The target is glutaredoxin 2 from Actinomycetes: MKATLGITLIGRQGCHLCEEAQNILAGVIARFAAENPLIEYVIDDVDVDSDLELRDKYSDEVPVLLINGQQVAFLKFDADRIYSRLGDFAKN

The starting design is an antibody Fv, numbered sequentially along each chain: VH: QVQLVQSGAEVKKPGASVKVSCKVSGYTLNGRLIHWVRQAPGKGLEWMGGFDVLEFKTIYAQKFQGRVTMTEDTSTDTAYMELSSLRSEDTAVYYCATRKPGSRGLYTLDPWGQGTLVTVSS VL: QSVVTQPPSVSAAPGQKVTISCSGSSSNIGGNSVSWYQQLPGTAPKLLIYDDNQRPSGIPDRFSGSKSGTSATLGITGLQTGDEADYYCGTWDSSLKAYVFGGGTKLTVL

Co-folded model of the target and the binder:
Amino acid sequence: MKATLGITLIGRQGCHLCEEAQNILAGVIARFAAENPLIEYVIDDVDVDSDLELRDKYSDEVPVLLINGQQVAFLKFDADRIYSRLGDFAKN
Amino acid sequence: QVQLVQSGAEVKKPGASVKVSCKVSGYTLNGRLIHWVRQAPGKGLEWMGGFDVLEFKTIYAQKFQGRVTMTEDTSTDTAYMELSSLRSEDTAVYYCATRKPGSRGLYTLDPWGQGTLVTVSS
Amino acid sequence: QSVVTQPPSVSAAPGQKVTISCSGSSSNIGGNSVSWYQQLPGTAPKLLIYDDNQRPSGIPDRFSGSKSGTSATLGITGLQTGDEADYYCGTWDSSLKAYVFGGGTKLTVL
Repeated sequence: MKATLGITLIGRQGCHLCEEAQNILAGVIARFAAENPLIEYVIDDVDVDSDLELRDKYSDEVPVLLINGQQVAFLKFDADRIYSRLGDFAKN
Repeated sequence: QVQLVQSGAEVKKPGASVKVSCKVSGYTLNGRLIHWVRQAPGKGLEWMGGFDVLEFKTIYAQKFQGRVTMTEDTSTDTAYMELSSLRSEDTAVYYCATRKPGSRGLYTLDPWGQGTLVTVSS
Repeated sequence: QSVVTQPPSVSAAPGQKVTISCSGSSSNIGGNSVSWYQQLPGTAPKLLIYDDNQRPSGIPDRFSGSKSGTSATLGITGLQTGDEADYYCGTWDSSLKAYVFGGGTKLTVL
């Protein structure tokens, strides 16, 4: 059975920080997946304005990164920290 | 393109269980965000549950909580919906559908499987 | 008994236009994206409109969607006999924590 790693980026259309975060995240995922080829990845981009609960919780914090449903980064993304957190979730 | 092909029609007796399969194929990382919707004969659409990317788990409509289990087998790209303790009012066409990639709505459903008729009679 | 209400039927002649309404509350239509689904007789539902007013690829522009407050509207112009179908609105309800469909509207083209 494959381990599954859920990666969700919450952003907003026209958000400059969200575009930067997406670029950082794409690089981190590519690096991590190359070193962890047996993990199954579920990757999704979510619009914070799509849902009342998302707006209430995240509207002032986008971009937000969730790994397996848990918030691990917001606003400014750090590639090495995100890589480390992917490793933490993959151990479970 | 993502395609959803469901298992064939089933006839069940009250009290039994049914397990419907939904094979997912095509290009998408979100093709496994499966939801299940049913439609009793002559009636409207009723959402039963599906995989919620935000909670990273399956969520169920309260009406079906305790009777329904939705699972995925990633080795075969197949999703399953199992409904137990069947009653005659569970007679319906059961659809699988995926969350549409790129939509703002978390629960926008596109595409849909062809449907599976489950008949519950004594 | 859906928390989102649609008229049970509408009709109009070929070439004319109709609107189909979908009425809800702040916990569903008022706060969340609305989709419309077409179900031709004997077939699976098909996504017609998403995110209130967006058309998927392959859906002609004579289909349109709009939303105001807690109501959504599907518009269909240039009616064709092939448009005879059931039409459902769908949206998330944040209070029920469930996806909800309207009761459906049967369109007859006379």

All structures and effects on binding described here are computed predictions, not measurements.

The first mutant combines VH L54S/VL N32Q. In the starting design, VH L54 in CDR-H2 rests against target L54, and VL N32 in CDR-L1 hydrogen-bonds to the backbone of target L52. The pair is predicted to be damaging. No reliable complex is obtained, and either the loss of a hydrophobic side chain or the lengthening of the amide could be responsible.

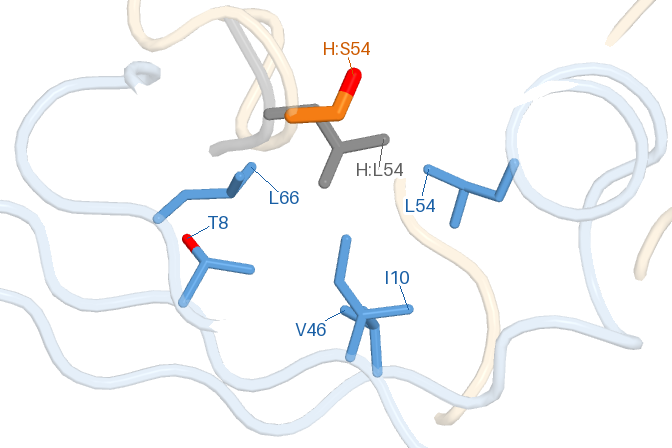
VH L54S near target T8, I10, V46, L54 and L66, with the old side chain in gray, the new one in orange and target residues in blue. Throughout, dashed lines are the polar contacts of just the one model drawn; some don't hold up in repeat predictions, and the text doesn't count them.

VH L106Y replaces a CDR-H3 leucine that lies against target V46 and L54. The prediction is that this is damaging, and the binding mode becomes uncertain. A rigid ring with a polar tip may fit this aliphatic patch less well than leucine.

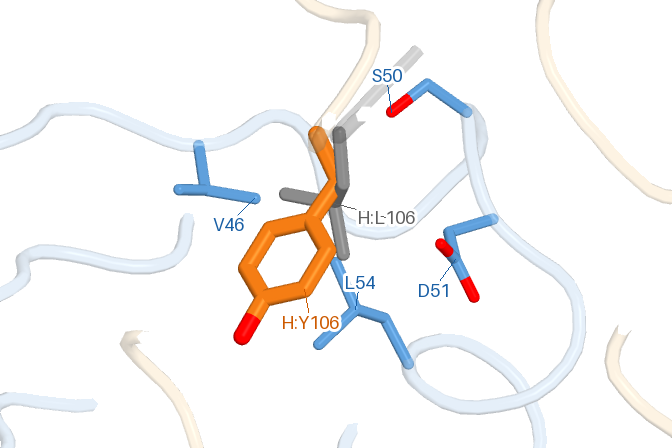
VH L106Y beside target V46, S50, D51 and L54.

In CDR-H2, VH F56T removes a ring that covers target G6 and N68. This mutation is also predicted to be damaging, with no dependable placement of the antibody. Glycine leaves a flat stretch of strand exposed, which a small, branched threonine probably cannot cover.

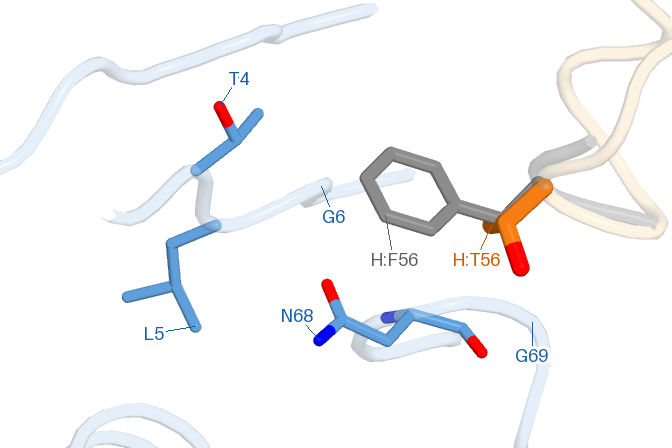
VH F56T, superimposed on the earlier design's pose, with target T4, L5, G6, N68 and G69.

VH V53Y/VL S94V alters a CDR-H2 valine that grazes target T8 and D44 and a CDR-L3 serine that sits against target L52. Together the mutations are predicted to be damaging. The model is too uncertain to show whether the bulk of tyrosine or the loss of the serine hydroxyl matters more.

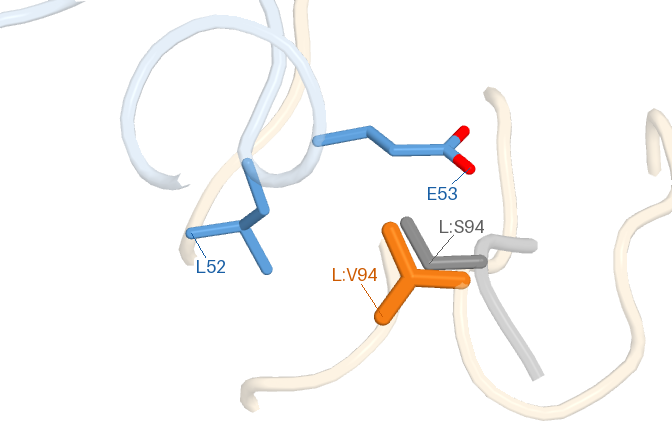
VL S94V next to target L52 and E53.

VH V53I, again made in the starting design, adds one carbon to the same valine near target T8 and D44. It is predicted to be advantageous and is carried forward. The isoleucine keeps those light contacts and just reaches target V46, while VH N30 now meets target E40 and the VH L106 backbone hydrogen-bonds to target D51. A little more aliphatic volume may help the neighbouring loops settle.

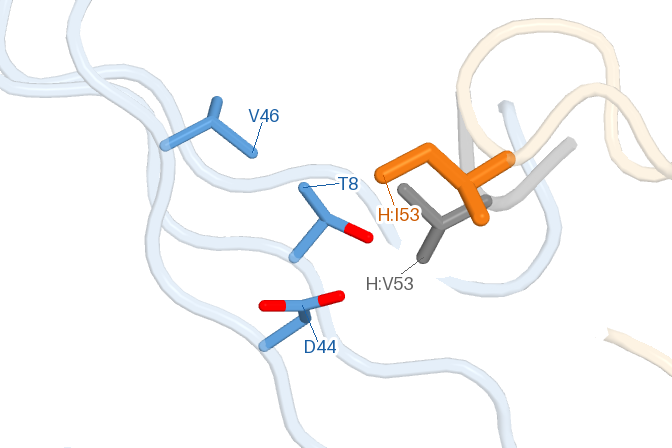
VH V53I with target T8, D44 and V46.

VH I53K places a positive charge where isoleucine skims target T8, D44 and V46. Relative to the best design so far, it is predicted to be severely damaging, and no credible binding mode remains. Despite the nearby aspartate, the site may be too enclosed for a long, charged side chain.

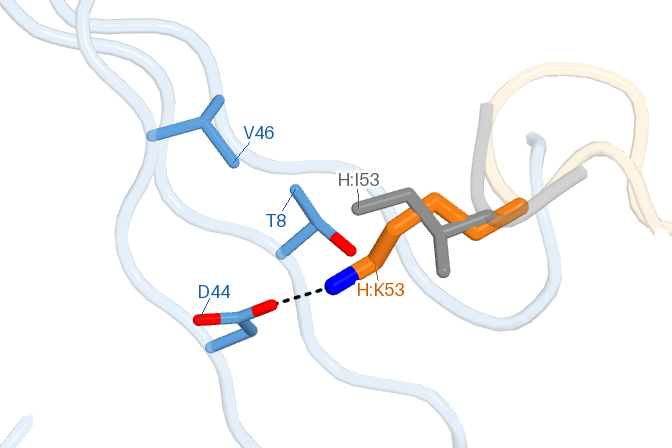
VH I53K with target T8, D44 and V46.

In VH R99Y/VL S33N, the CDR-H3 arginine being replaced forms a salt bridge with target D44, and the CDR-L1 serine hydrogen-bonds to the backbone of target S50 through both its main chain and its hydroxyl. A strongly damaging effect is predicted. Loss of the charge pair is a plausible cause, but the complex is unresolved and the two mutations cannot be separated.

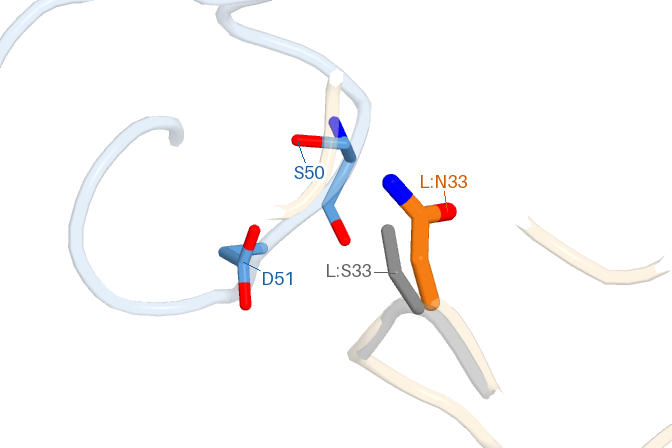
VL S33N, superimposed on the earlier design's pose, with target S50 and D51.

VH F56N/VL N32R exchanges the ring over target G6 and N68 for an amide, and the amide bonded to the target L52 backbone for arginine. This combination is predicted to be highly damaging and gives no trustworthy structure. It probably sacrifices both a flat packing surface and a short-range hydrogen bond.

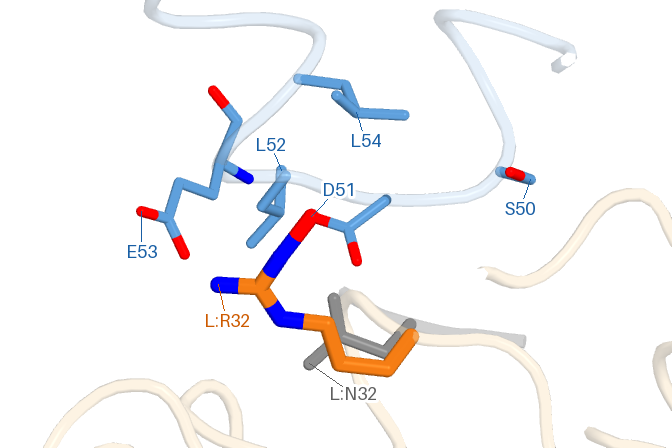
VL N32R alongside target S50 to L54.

VH R104S/VL N32G shortens two side chains. VH R104 in CDR-H3 hydrogen-bonds to target Q13, lies along target D47 in a salt bridge, and bonds through its backbone to target D47 and S50; VL N32 holds the target L52 backbone. The mutant is predicted to be severely damaging. Its contacts cannot be assigned, but serine presumably lacks the reach of arginine, and glycine offers no side-chain hydrogen bond.

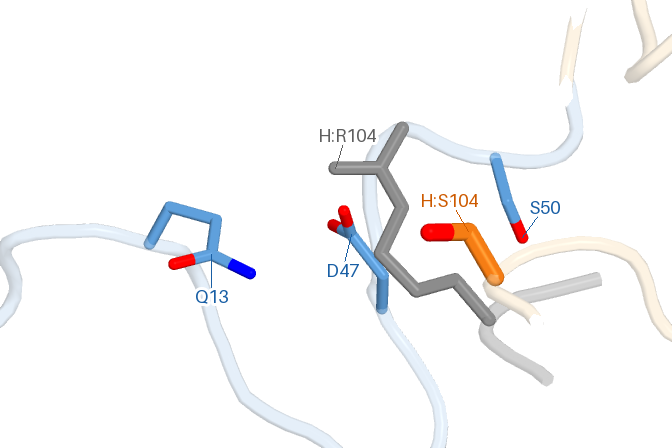
VH R104S with target Q13, D47 and S50.

VH R104L changes only the arginine that engages target Q13, D47 and S50. Leucine is predicted to be damaging here. The backbone bonds and the packing against target D47 survive, but the salt bridge and the bond to target Q13 disappear, suggesting that the polar tip contributes. Elsewhere, VH I53 closes onto target D44 and VH N30 leaves target E40.

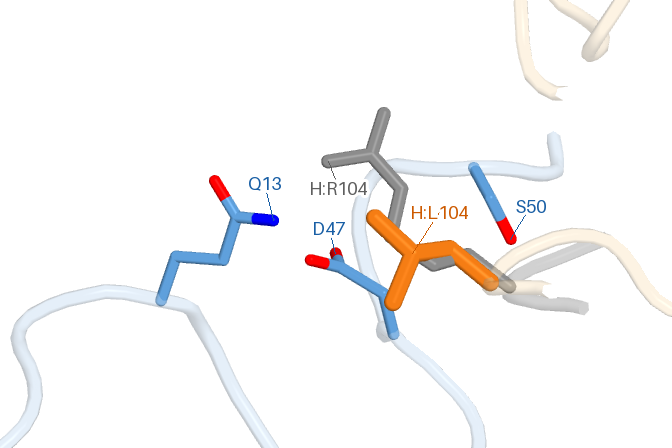
VH R104L with target Q13, D47 and S50.

Both mutations in VH R99W/G102R lie in CDR-H3 facing target D44, which pairs with the arginine and is brushed by the glycine. They are predicted to be very damaging, leaving the antibody without a well-defined position. An arginine further along the loop apparently does not make up for the original, although added bulk at either site could also interfere.

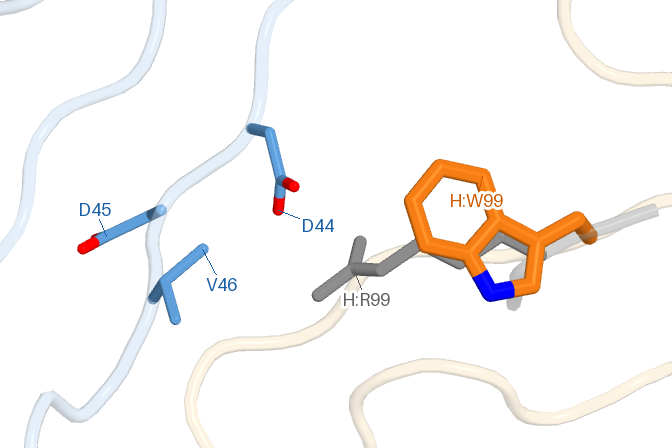
VH R99W opposite target D44, D45 and V46.

VH R99D reverses the charge of the residue paired with target D44. This single mutation is predicted to be severely damaging. No reliable structure emerges, but a carboxylate would be expected to repel target D44 and D45. Every mutant lacking this arginine has fared poorly, consistent with an important salt bridge.

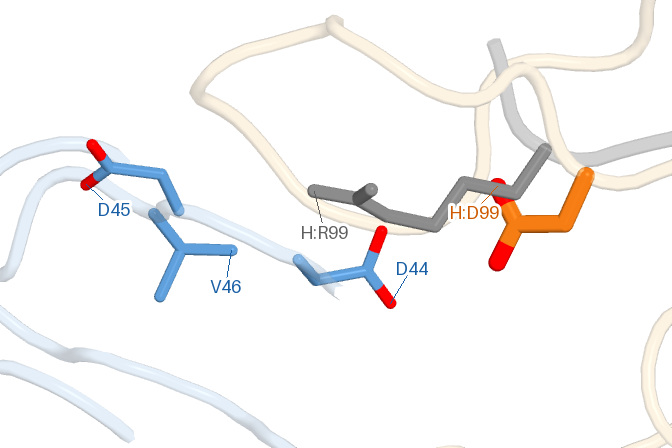
VH R99D opposite target D44, D45 and V46.

VH F56A reduces the ring on target G6 and N68 to a methyl group. The predicted effect is damaging. Alanine loses both contacts and makes only a glancing one with target G69, supporting the inference that this position needs a broad surface, which threonine and asparagine also lack.

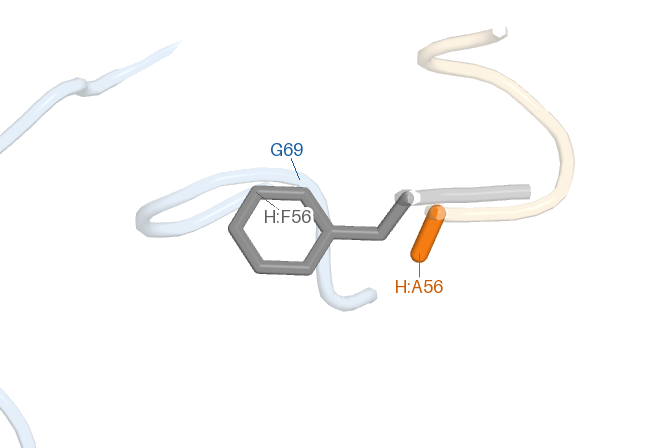
VH F56A near target G69, with the old binder superimposed on the new pose.

VH G31R/R104K changes a CDR-H1 glycine with no persistent target contact, together with the arginine at target Q13, D47 and S50. The pair is predicted to be strongly advantageous, and both mutations join VH V53I in the best design so far. VH R31 hydrogen-bonds to target T4, lies against target V42 and pairs its backbone with that of target Y41. VH N30 moves from target E40 to target I43, packing there and bonding to its backbone. VH K104 retains the arginine's contacts except for the salt bridge. The new attachment of CDR-H1 along the target strand is a plausible explanation, although neither mutation is tested alone.

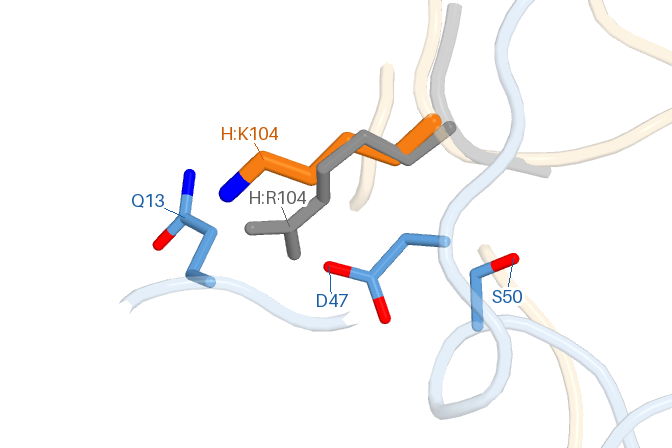
VH R104K with target Q13, D47 and S50.

VH L29F/Y107W enlarges a CDR-H1 leucine, now only in light contact with target Y41, and a CDR-H3 tyrosine that grazes target D51. This mutant is predicted to be advantageous, and both mutations are kept. VH F29 nestles among target A33, Y41 and I43, whereas VH W107 remains marginal at target D51. Better filling of the hydrophobic surface between helix and strand could explain the gain, but the tryptophan may contribute too.

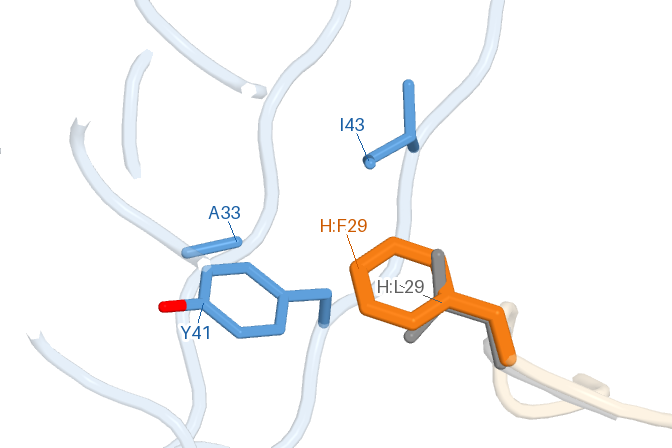
VH L29F with target A33, Y41 and I43.

VH L106Y/VL G31K replaces the leucine resting on target V46, D51 and L54 and a CDR-L1 glycine whose backbone bonds to target L52 and R55. The result is predicted to be severely damaging. The tyrosine retains only target V46; the lysine keeps the bond to target L52 and packs there, but loses target R55. VH I53 gains contact with target G6 and V42, while VL N32 and VL S94 release target L52 and VL S33 loses its backbone pairing with target S50. Since VH L106Y was also unfavourable alone, the ring may displace the target loop from VL, with or without help from the lysine.

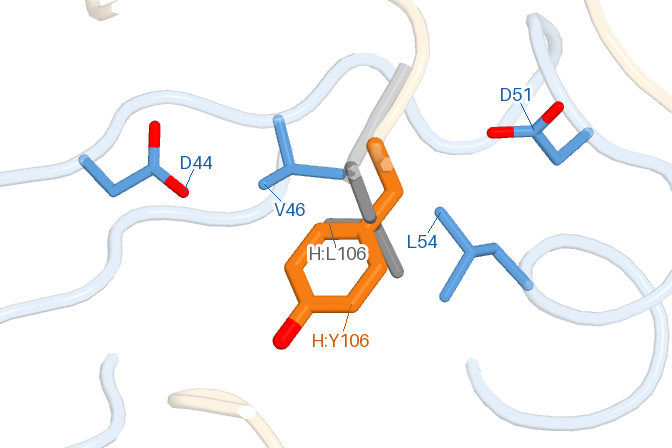
VH L106Y among target D44, V46, D51 and L54.

VH K100N neutralises a CDR-H3 lysine that has no lasting contact with the target. The mutation is predicted to be advantageous and is retained. Asparagine makes no steady contact either, but VH R99 now packs against target D44 and VH K104 forms a salt bridge with target D45. The benefit seems indirect, perhaps arising from the shape of the loop.

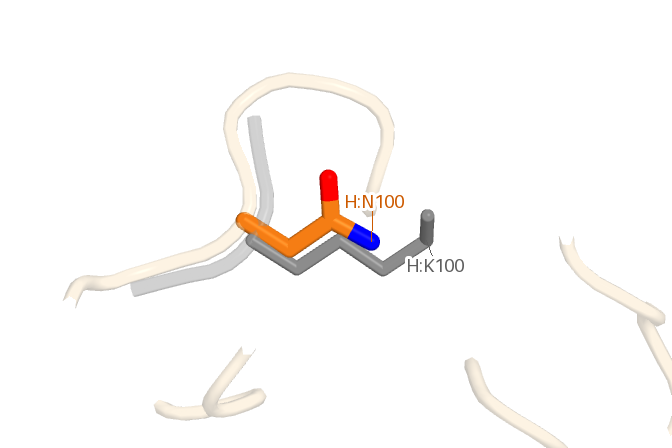
VH K100N, with no target residue close enough to be drawn.

VH Y27N removes a CDR-H1 ring that only skirts target E40. It is predicted to be tolerated, with essentially no change, and is not carried forward. The asparagine has no stable target contact, suggesting that the original one contributes little.

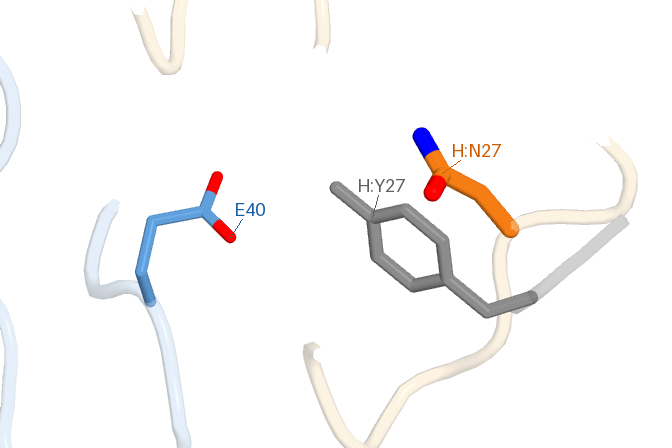
VH Y27N near target E40.

The best design overall carries VH L29F/G31R/V53I/K100N/R104K/Y107W with VL unchanged, a set predicted to be strongly advantageous over the start, with a confidently modelled interface: VH: QVQLVQSGAEVKKPGASVKVSCKVSGYTFNRRLIHWVRQAPGKGLEWMGGFDILEFKTIYAQKFQGRVTMTEDTSTDTAYMELSSLRSEDTAVYYCATRNPGSKGLWTLDPWGQGTLVTVSS VL: QSVVTQPPSVSAAPGQKVTISCSGSSSNIGGNSVSWYQQLPGTAPKLLIYDDNQRPSGIPDRFSGSKSGTSATLGITGLQTGDEADYYCGTWDSSLKAYVFGGGTKLTVL

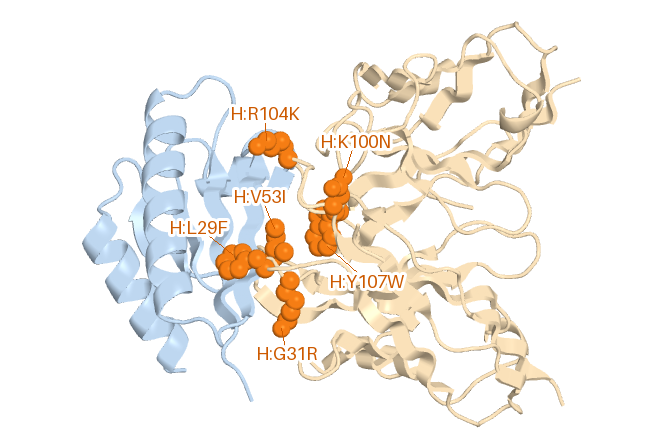
The final complex, with the target in pale blue, the binder in pale orange and side chains that differ from the start as orange spheres.

The predictions favour a binder that follows the target strand from E40 to D47 and holds the adjoining S50 to R55 segment. The acidic part of the strand is best met by long, positive side chains: arginine at VH 99 for target D44, and lysine or arginine at VH 104 near target D45 and D47. Positive charge is not favoured everywhere, since asparagine is preferred to lysine at VH 100. Hydrophobic positions appear sensitive to shape, with phenylalanine at VH 56 over target G6 and N68, isoleucine at VH 53, and leucine at VH 106 against target V46 and L54. In CDR-H1, the favoured designs place VH F29 against target I29, A33, Y41 and I43 and bond VH N30 and R31 to the strand backbone, though the evidence comes from paired mutations. With the same reservation, small residues at VL 31 to 33 and VL 94 suit the surface around target S50 to E53. The predictions argue against an acidic residue at VH 99, leucine at VH 104, a small side chain at VH 56, lysine at VH 53 and tyrosine at VH 106.